Mutating a nanobody against a Brachyspira aalborgi protein

The target is the creatinase N-terminal domain-containing protein from Brachyspira aalborgi.

Target sequence, possibly one domain of the protein: MLKITESKENKKFDYDNRIKRLRNLTKETILITKNENIFYLTGFKGTAGWLLIHNSKKYLLVDSRYFEQATKITHKTSVVLASNNYEGALFCIFILIEYF

Starting nanobody, numbered sequentially rather than by an antibody scheme: QVQLVESGGGLVQAGGSLRLSCAASRRDAIILSMAWFRQAPGKEREFVAKIRWYNGRTTYGDSVKGRFTISRDKGKNTVYLQMDSLKPEDTAVYYCAAQAFSRYYDGYLESTYWGQGTQVTVSS

All structures and effects on binding described here are computed, and none has been measured in the laboratory.

Q: The first step mutates the binder's CDR3, Gly107→Phe. What happens to binding?

A: The mutant is predicted to bind far more tightly and becomes the baseline. Glycine only grazes target Leu31 and Ile32, whereas phenylalanine rests against target Ile30, Ile32 and Asn37. The ring probably covers hydrophobic strand surface that glycine leaves bare. Elsewhere, binder Tyr54 gains contact with target Glu87, and binder Gln99 with target Tyr99.

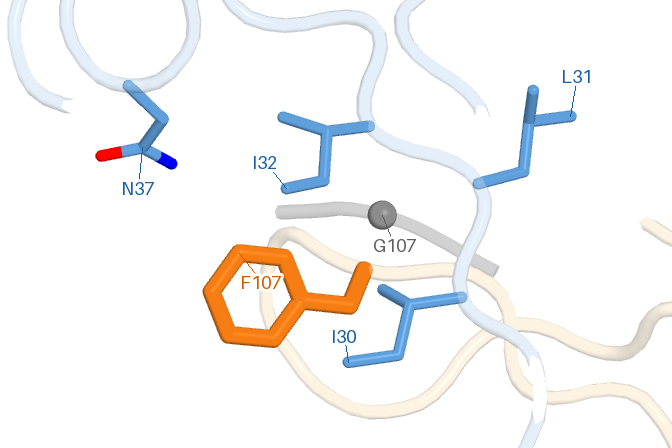
Gly107→Phe, with the old residue in gray, the new one in orange, and target Ile30, Leu31, Ile32 and Asn37 in blue. Here and below, any dashes link polar atoms that lie close in one sampled model; the description keeps to bonds found in a majority of the models.

Q: What does adding a hydroxyl in CDR3, Phe101→Tyr, do?

A: It is predicted to impair binding severely, so Phe101 stays. The phenylalanine sits among target Thr29, Ile30, Leu31, Leu52, Leu90 and Phe94, where strands meet a helix. The mutant cannot be placed reliably, but a plausible cause is the cost of burying a hydroxyl in this largely hydrophobic pocket.

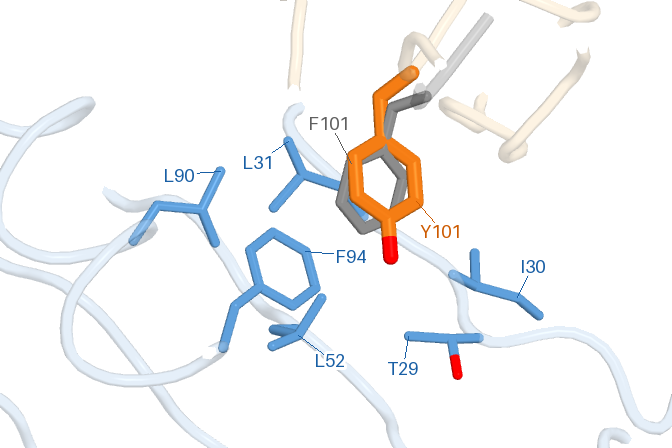
Phe101→Tyr, with target Leu31, Leu52, Leu90 and Phe94.

Q: How does Tyr108→Arg, also in CDR3, compare with the baseline?

A: Predicted binding is about the same, and the mutation is not kept. Both residues touch target Leu31 and form a backbone-to-backbone hydrogen bond with it, which requires no aromatic ring. Tyrosine's contact with target Thr33 disappears at little apparent cost, as does that of binder Gln99 with target Tyr99.

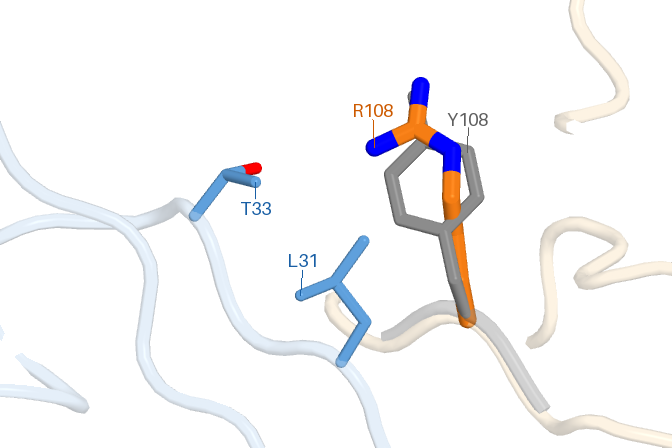
Tyr108→Arg beside target Leu31 and Thr33.

Q: What follows from shortening a CDR1 side chain with Ile30→Val?

A: The nanobody is predicted to bind more weakly, so it keeps isoleucine. Binder Ile30 reaches target Trp50, while valine, a carbon shorter, has no lasting contact with the target. Binder Phe101 also loses target Leu90. Reach seems to matter here.

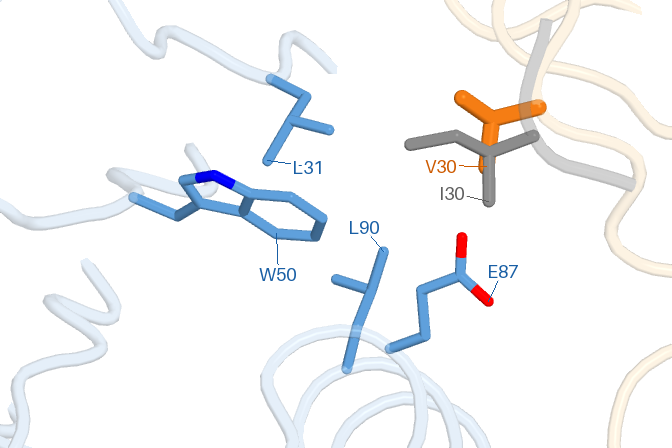
Binder Ile30→Val, with target Leu31, Trp50, Glu87 and Leu90.

Q: And a larger residue at that binder position, Ile30→Tyr?

A: This design is predicted to bind about as well as the baseline, which stands. Tyrosine preserves the contact with target Trp50 and adds target Leu31 and Glu87, while binder Gln99 loses target Tyr99. Reaching the tryptophan may be enough, since the extra contacts bring no net gain.

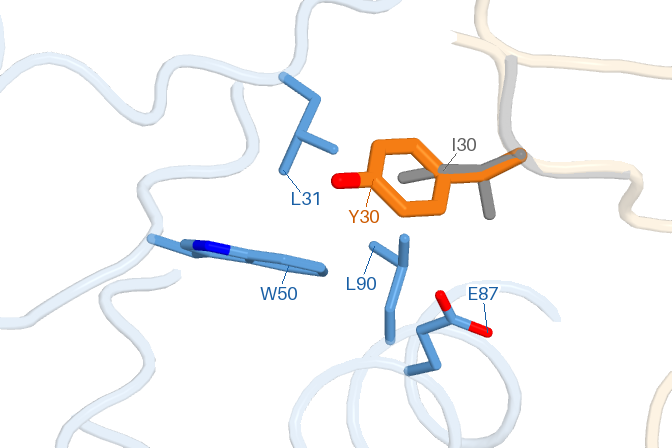
Binder Ile30→Tyr, with target Leu31, Trp50, Glu87 and Leu90.

Q: This step puts a polar residue in CDR1, Leu32→Gln. What is the effect?

A: The mutation is predicted to impair binding and is dropped. Leucine lies against target Phe94 and Phe100, but glutamine retains only Phe94, and binder Gln99 again loses target Tyr99. An amide is probably a poorer partner for these rings than a hydrocarbon.

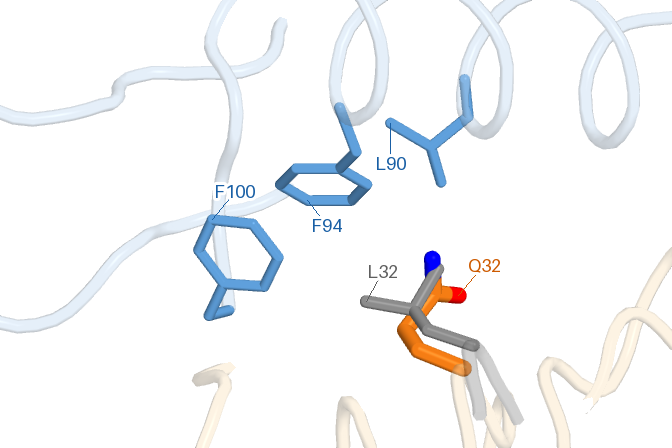
Binder Leu32→Gln near target Leu90, Phe94 and Phe100.

Q: In CDR2, what comes of Arg52→Asn?

A: Little change in binding is predicted, and arginine stays. Arginine touches target Phe91 and Phe100, asparagine only Phe91. Binder Leu32 also loses target Phe100, and target Tyr99 loses its contact with binder Gln99 and its hydrogen bond to binder Glu110. The contacts do not explain the even result, though removing a charge from nonpolar surroundings might offset the losses.

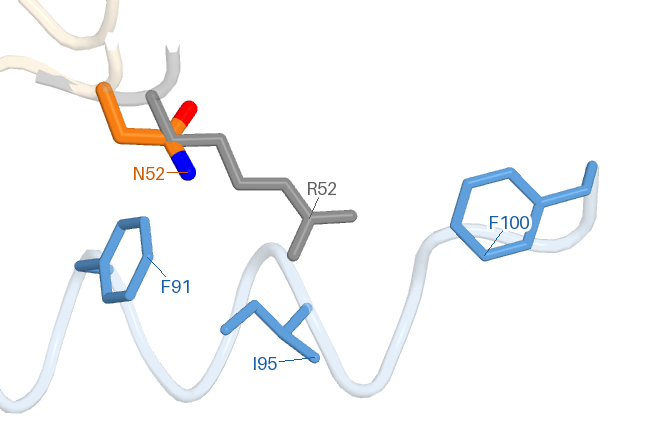
Binder Arg52→Asn, with target Phe91, Ile95 and Phe100.

Q: How does the binder respond to Phe107→Tyr in CDR3?

A: It is predicted to bind about equally well, so Phe107 remains. Tyrosine gives up target Asn37 but still covers target Ile30 and Ile32, suggesting that the isoleucines are the important partners. Unlike position 101, this site apparently has room for a hydroxyl.

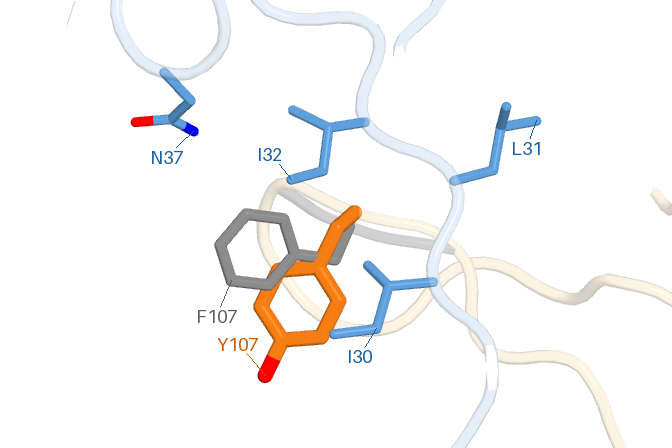
Phe107→Tyr beside target Ile30, Leu31, Ile32 and Asn37.

Q: What does Tyr54→Pro do in CDR2?

A: The mutant is predicted to bind worse and is set aside. Tyrosine hydrogen-bonds to target Asn85 and lies along the helix at target Glu87, Gly88 and Phe91. Proline reaches only Phe91, and binder Gln99 parts from target Tyr99. Lost helix coverage is a likely cause, and proline may also distort the loop.

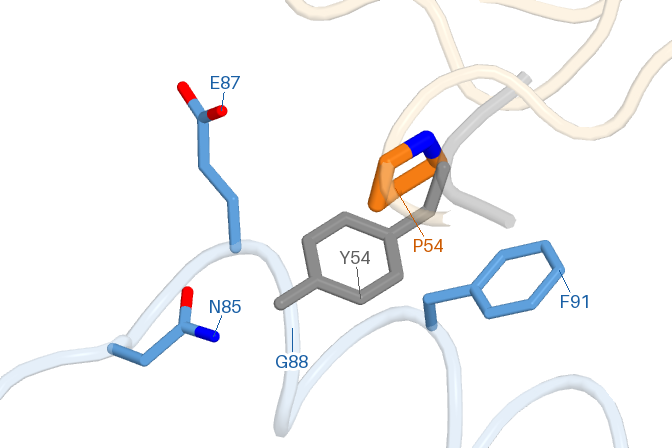
Tyr54→Pro, with target Asn85, Glu87, Gly88 and Phe91.

Q: What about proline in CDR3, Phe107→Pro?

A: Much weaker binding is predicted, and the baseline holds. The ring that meets target Ile30, Ile32 and Asn37 is gone, and no trustworthy model of the complex emerges. Proline could both uncover that patch and strain the backbone beside binder Tyr108, but this is inference.

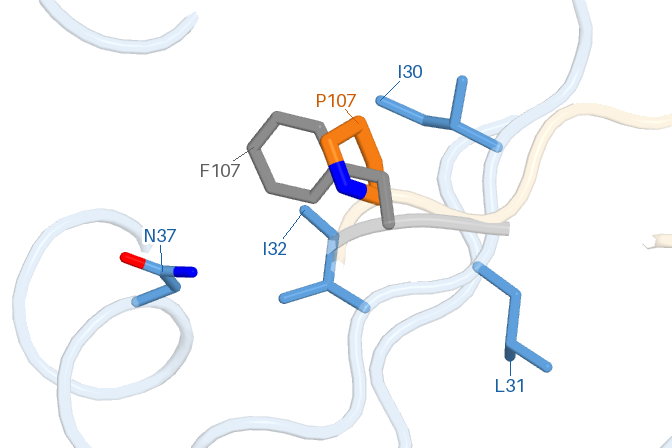
Phe107→Pro, with target Ile30, Leu31, Ile32 and Asn37.

Q: Back in CDR1, how does Leu32→Phe fare?

A: It is predicted to bind far worse, so leucine is retained. The ring keeps target Phe94 but trades target Phe100 for Leu90. Meanwhile binder Ile30 loses target Trp50, and binder Gln99 loses target Tyr99. The bulkier residue may displace CDR1, so fit seems to matter here as well as hydrophobicity.

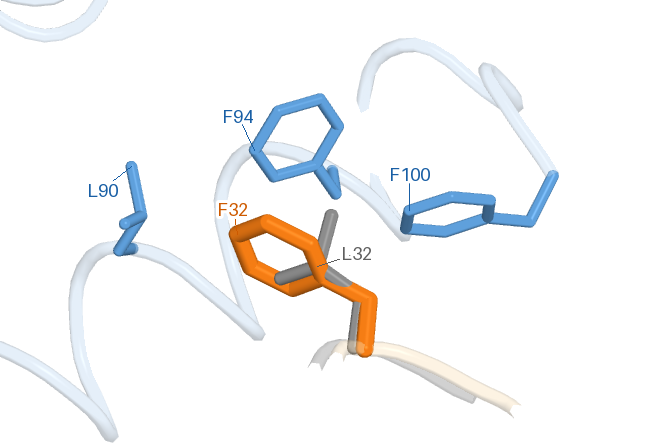
Binder Leu32→Phe near target Leu90, Phe94 and Phe100.

Q: What happens when a CDR2 ring is enlarged by Tyr54→Trp?

A: Predicted binding hardly moves, and Tyr54 stays. Tryptophan covers the same target residues, Asn85, Glu87, Gly88 and Phe91, without the hydrogen bond to Asn85. That bond therefore looks dispensable when the surface stays covered.

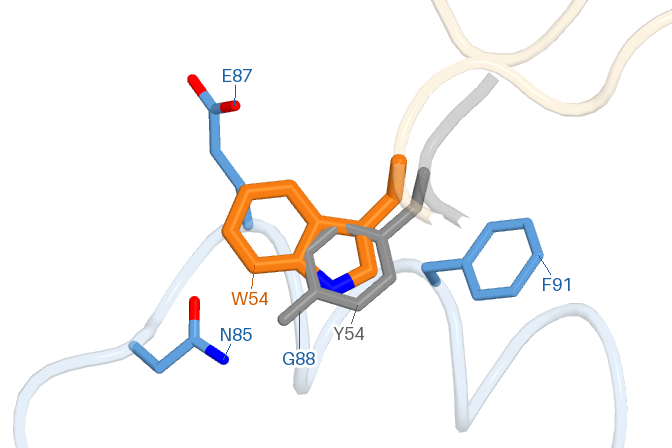
Tyr54→Trp, with target Asn85, Glu87, Gly88 and Phe91.

Q: This step makes Arg52→Phe in CDR2. What is the result?

A: The mutation is predicted to improve binding and joins Phe107 in the baseline. Arginine touches target Phe91 and Phe100, whereas phenylalanine meets target Phe91 and Ile95. Binder Gln99 loses target Tyr99. Since uncharged asparagine brings no gain, the benefit probably comes from setting a nonpolar ring against nonpolar partners.

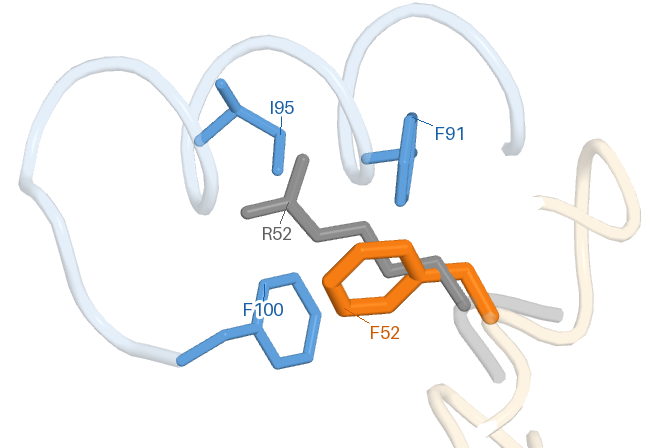
Binder Arg52→Phe, with target Phe91, Ile95 and Phe100.

Q: On this baseline, what does Phe101→His in CDR3 do?

A: The design is predicted to bind far more weakly and is discarded. Phenylalanine contacts target Thr29, Ile30, Leu31, Leu52 and Leu90, while the histidine mutant's placement is too uncertain to describe. Together with the tyrosine result, this suggests that the pocket tolerates polar atoms poorly.

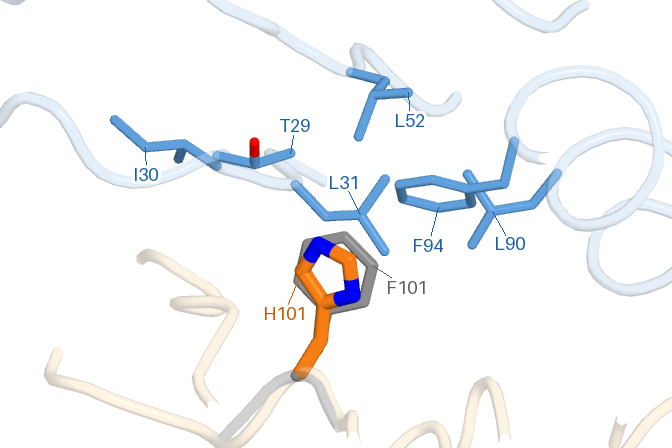
Phe101→His, with target Leu31, Leu52, Leu90 and Phe94.

Q: How does Glu110→Leu in CDR3 affect binding?

A: The nanobody is predicted to bind better, and Leu110 is carried forward. Both residues touch target Thr29 and hydrogen-bond to it backbone to backbone. Leucine also reaches target Phe94 and Tyr99, aromatic neighbors that likely suit it better than a carboxylate. This apparently outweighs binder Phe101 losing target Ile30 and binder Leu109 losing target Glu28.

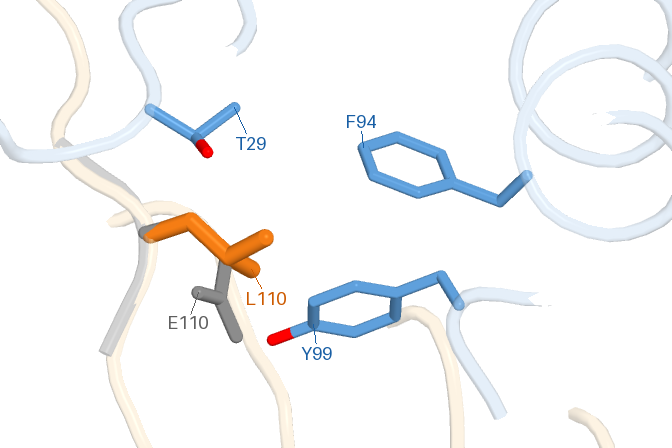
Glu110→Leu beside target Thr29, Phe94 and Tyr99.

Q: What if a CDR2 ring becomes an amide, Tyr54→Gln?

A: Binding is predicted to stay about level, so the baseline is unchanged. Glutamine leaves target Asn85 and hydrogen-bonds to target Glu87 instead, still touching Gly88 and Phe91 on the same helix. Binder Ile30 also gains target Glu87. Spanning this helix seems to matter more than being aromatic.

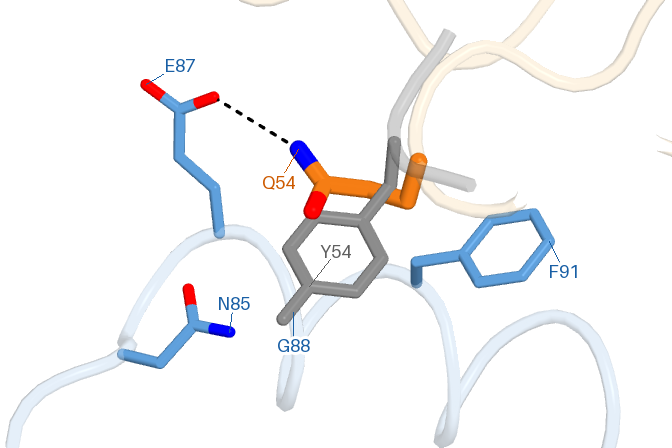
Tyr54→Gln, with target Asn85, Glu87, Gly88 and Phe91.

Q: What is the effect of Leu110→Asn in CDR3?

A: It is predicted to impair binding, and leucine stays. Asparagine keeps the backbone bond to target Thr29 and adds a hydrogen bond to target Tyr99, while binder Phe101 regains target Ile30. However, asparagine misses target Phe94, and that hydrophobic contact appears to be worth more than these gains.

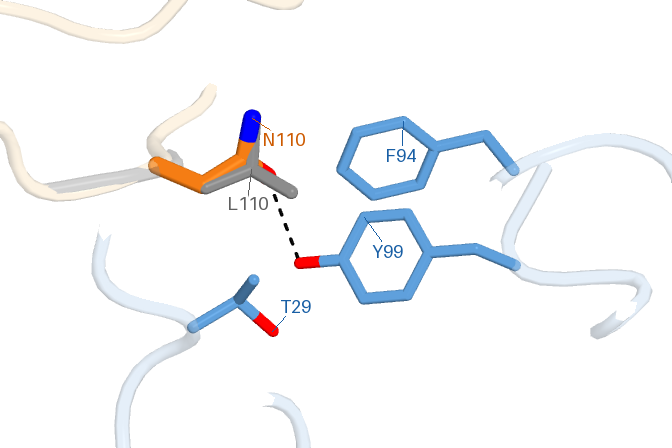
Leu110→Asn beside target Thr29, Phe94 and Tyr99.

Q: How does Tyr108→Val in CDR3 compare with the baseline?

A: This mutant is predicted to bind much worse and is not adopted. Valine retains tyrosine's contact and backbone bond with target Leu31, so the local contacts do not explain the drop. Nearby, binder Asp106 no longer sits snugly against target Lys34. Because arginine is tolerated, valine's short, branched shape may be unsettling the loop.

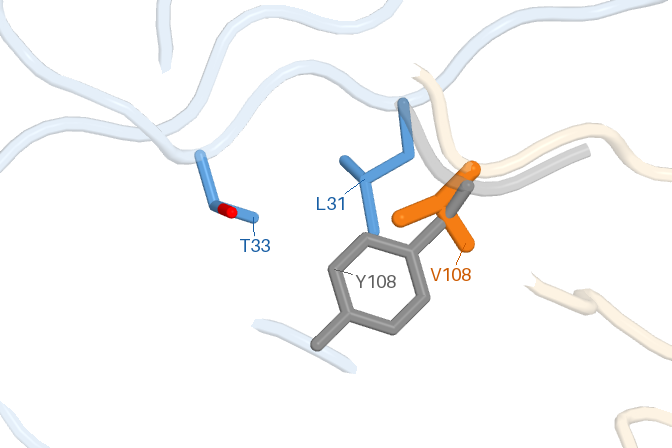
Tyr108→Val beside target Leu31 and Thr33.

The best design combines Arg52→Phe, Gly107→Phe and Glu110→Leu. It is predicted to bind far more tightly than the starting nanobody, and its interface is modelled with confidence.

Final sequence: QVQLVESGGGLVQAGGSLRLSCAASRRDAIILSMAWFRQAPGKEREFVAKIFWYNGRTTYGDSVKGRFTISRDKGKNTVYLQMDSLKPEDTAVYYCAAQAFSRYYDFYLLSTYWGQGTQVTVSS

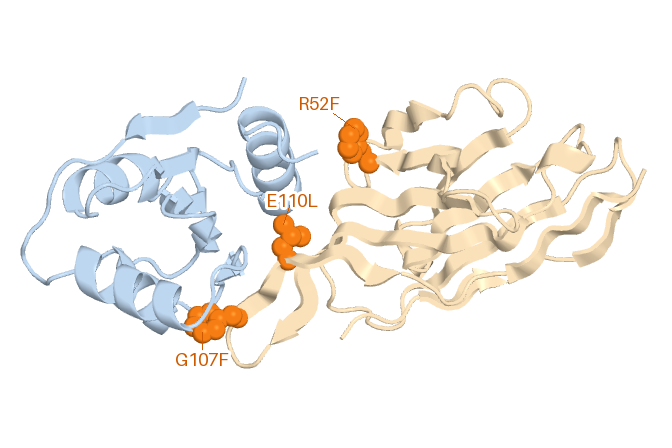
The whole final complex, with the target in pale blue, the binder in pale orange and the side chains that differ from the start as orange spheres.

For this target, the predictions favor a CDR3 that pairs with the target's backbone, through binder positions 108 and 110 at target Leu31 and Thr29, and surrounds those bonds with nonpolar side chains. They favor binder Phe101 in the leucine-rich pocket, phenylalanine or tyrosine at 107 over target Ile30 and Ile32, a long residue at 108, and leucine at 110 against target Phe94 and Tyr99. Binder Asp106 forms a salt bridge with target Lys34, although no step tests it directly.

In the other loops, the predictions favor enough reach at binder position 30 to meet target Trp50, leucine at 32 against target Phe94 and Phe100, and phenylalanine at 52 against target Phe91. Binder position 54 accepts tyrosine, tryptophan or glutamine along the target helix. The binder substitutions to avoid, on these predictions, are polar rings at 101, proline at 54 or 107, valine at 30 or 108, glutamine or phenylalanine at 32, and polar replacements for Leu110.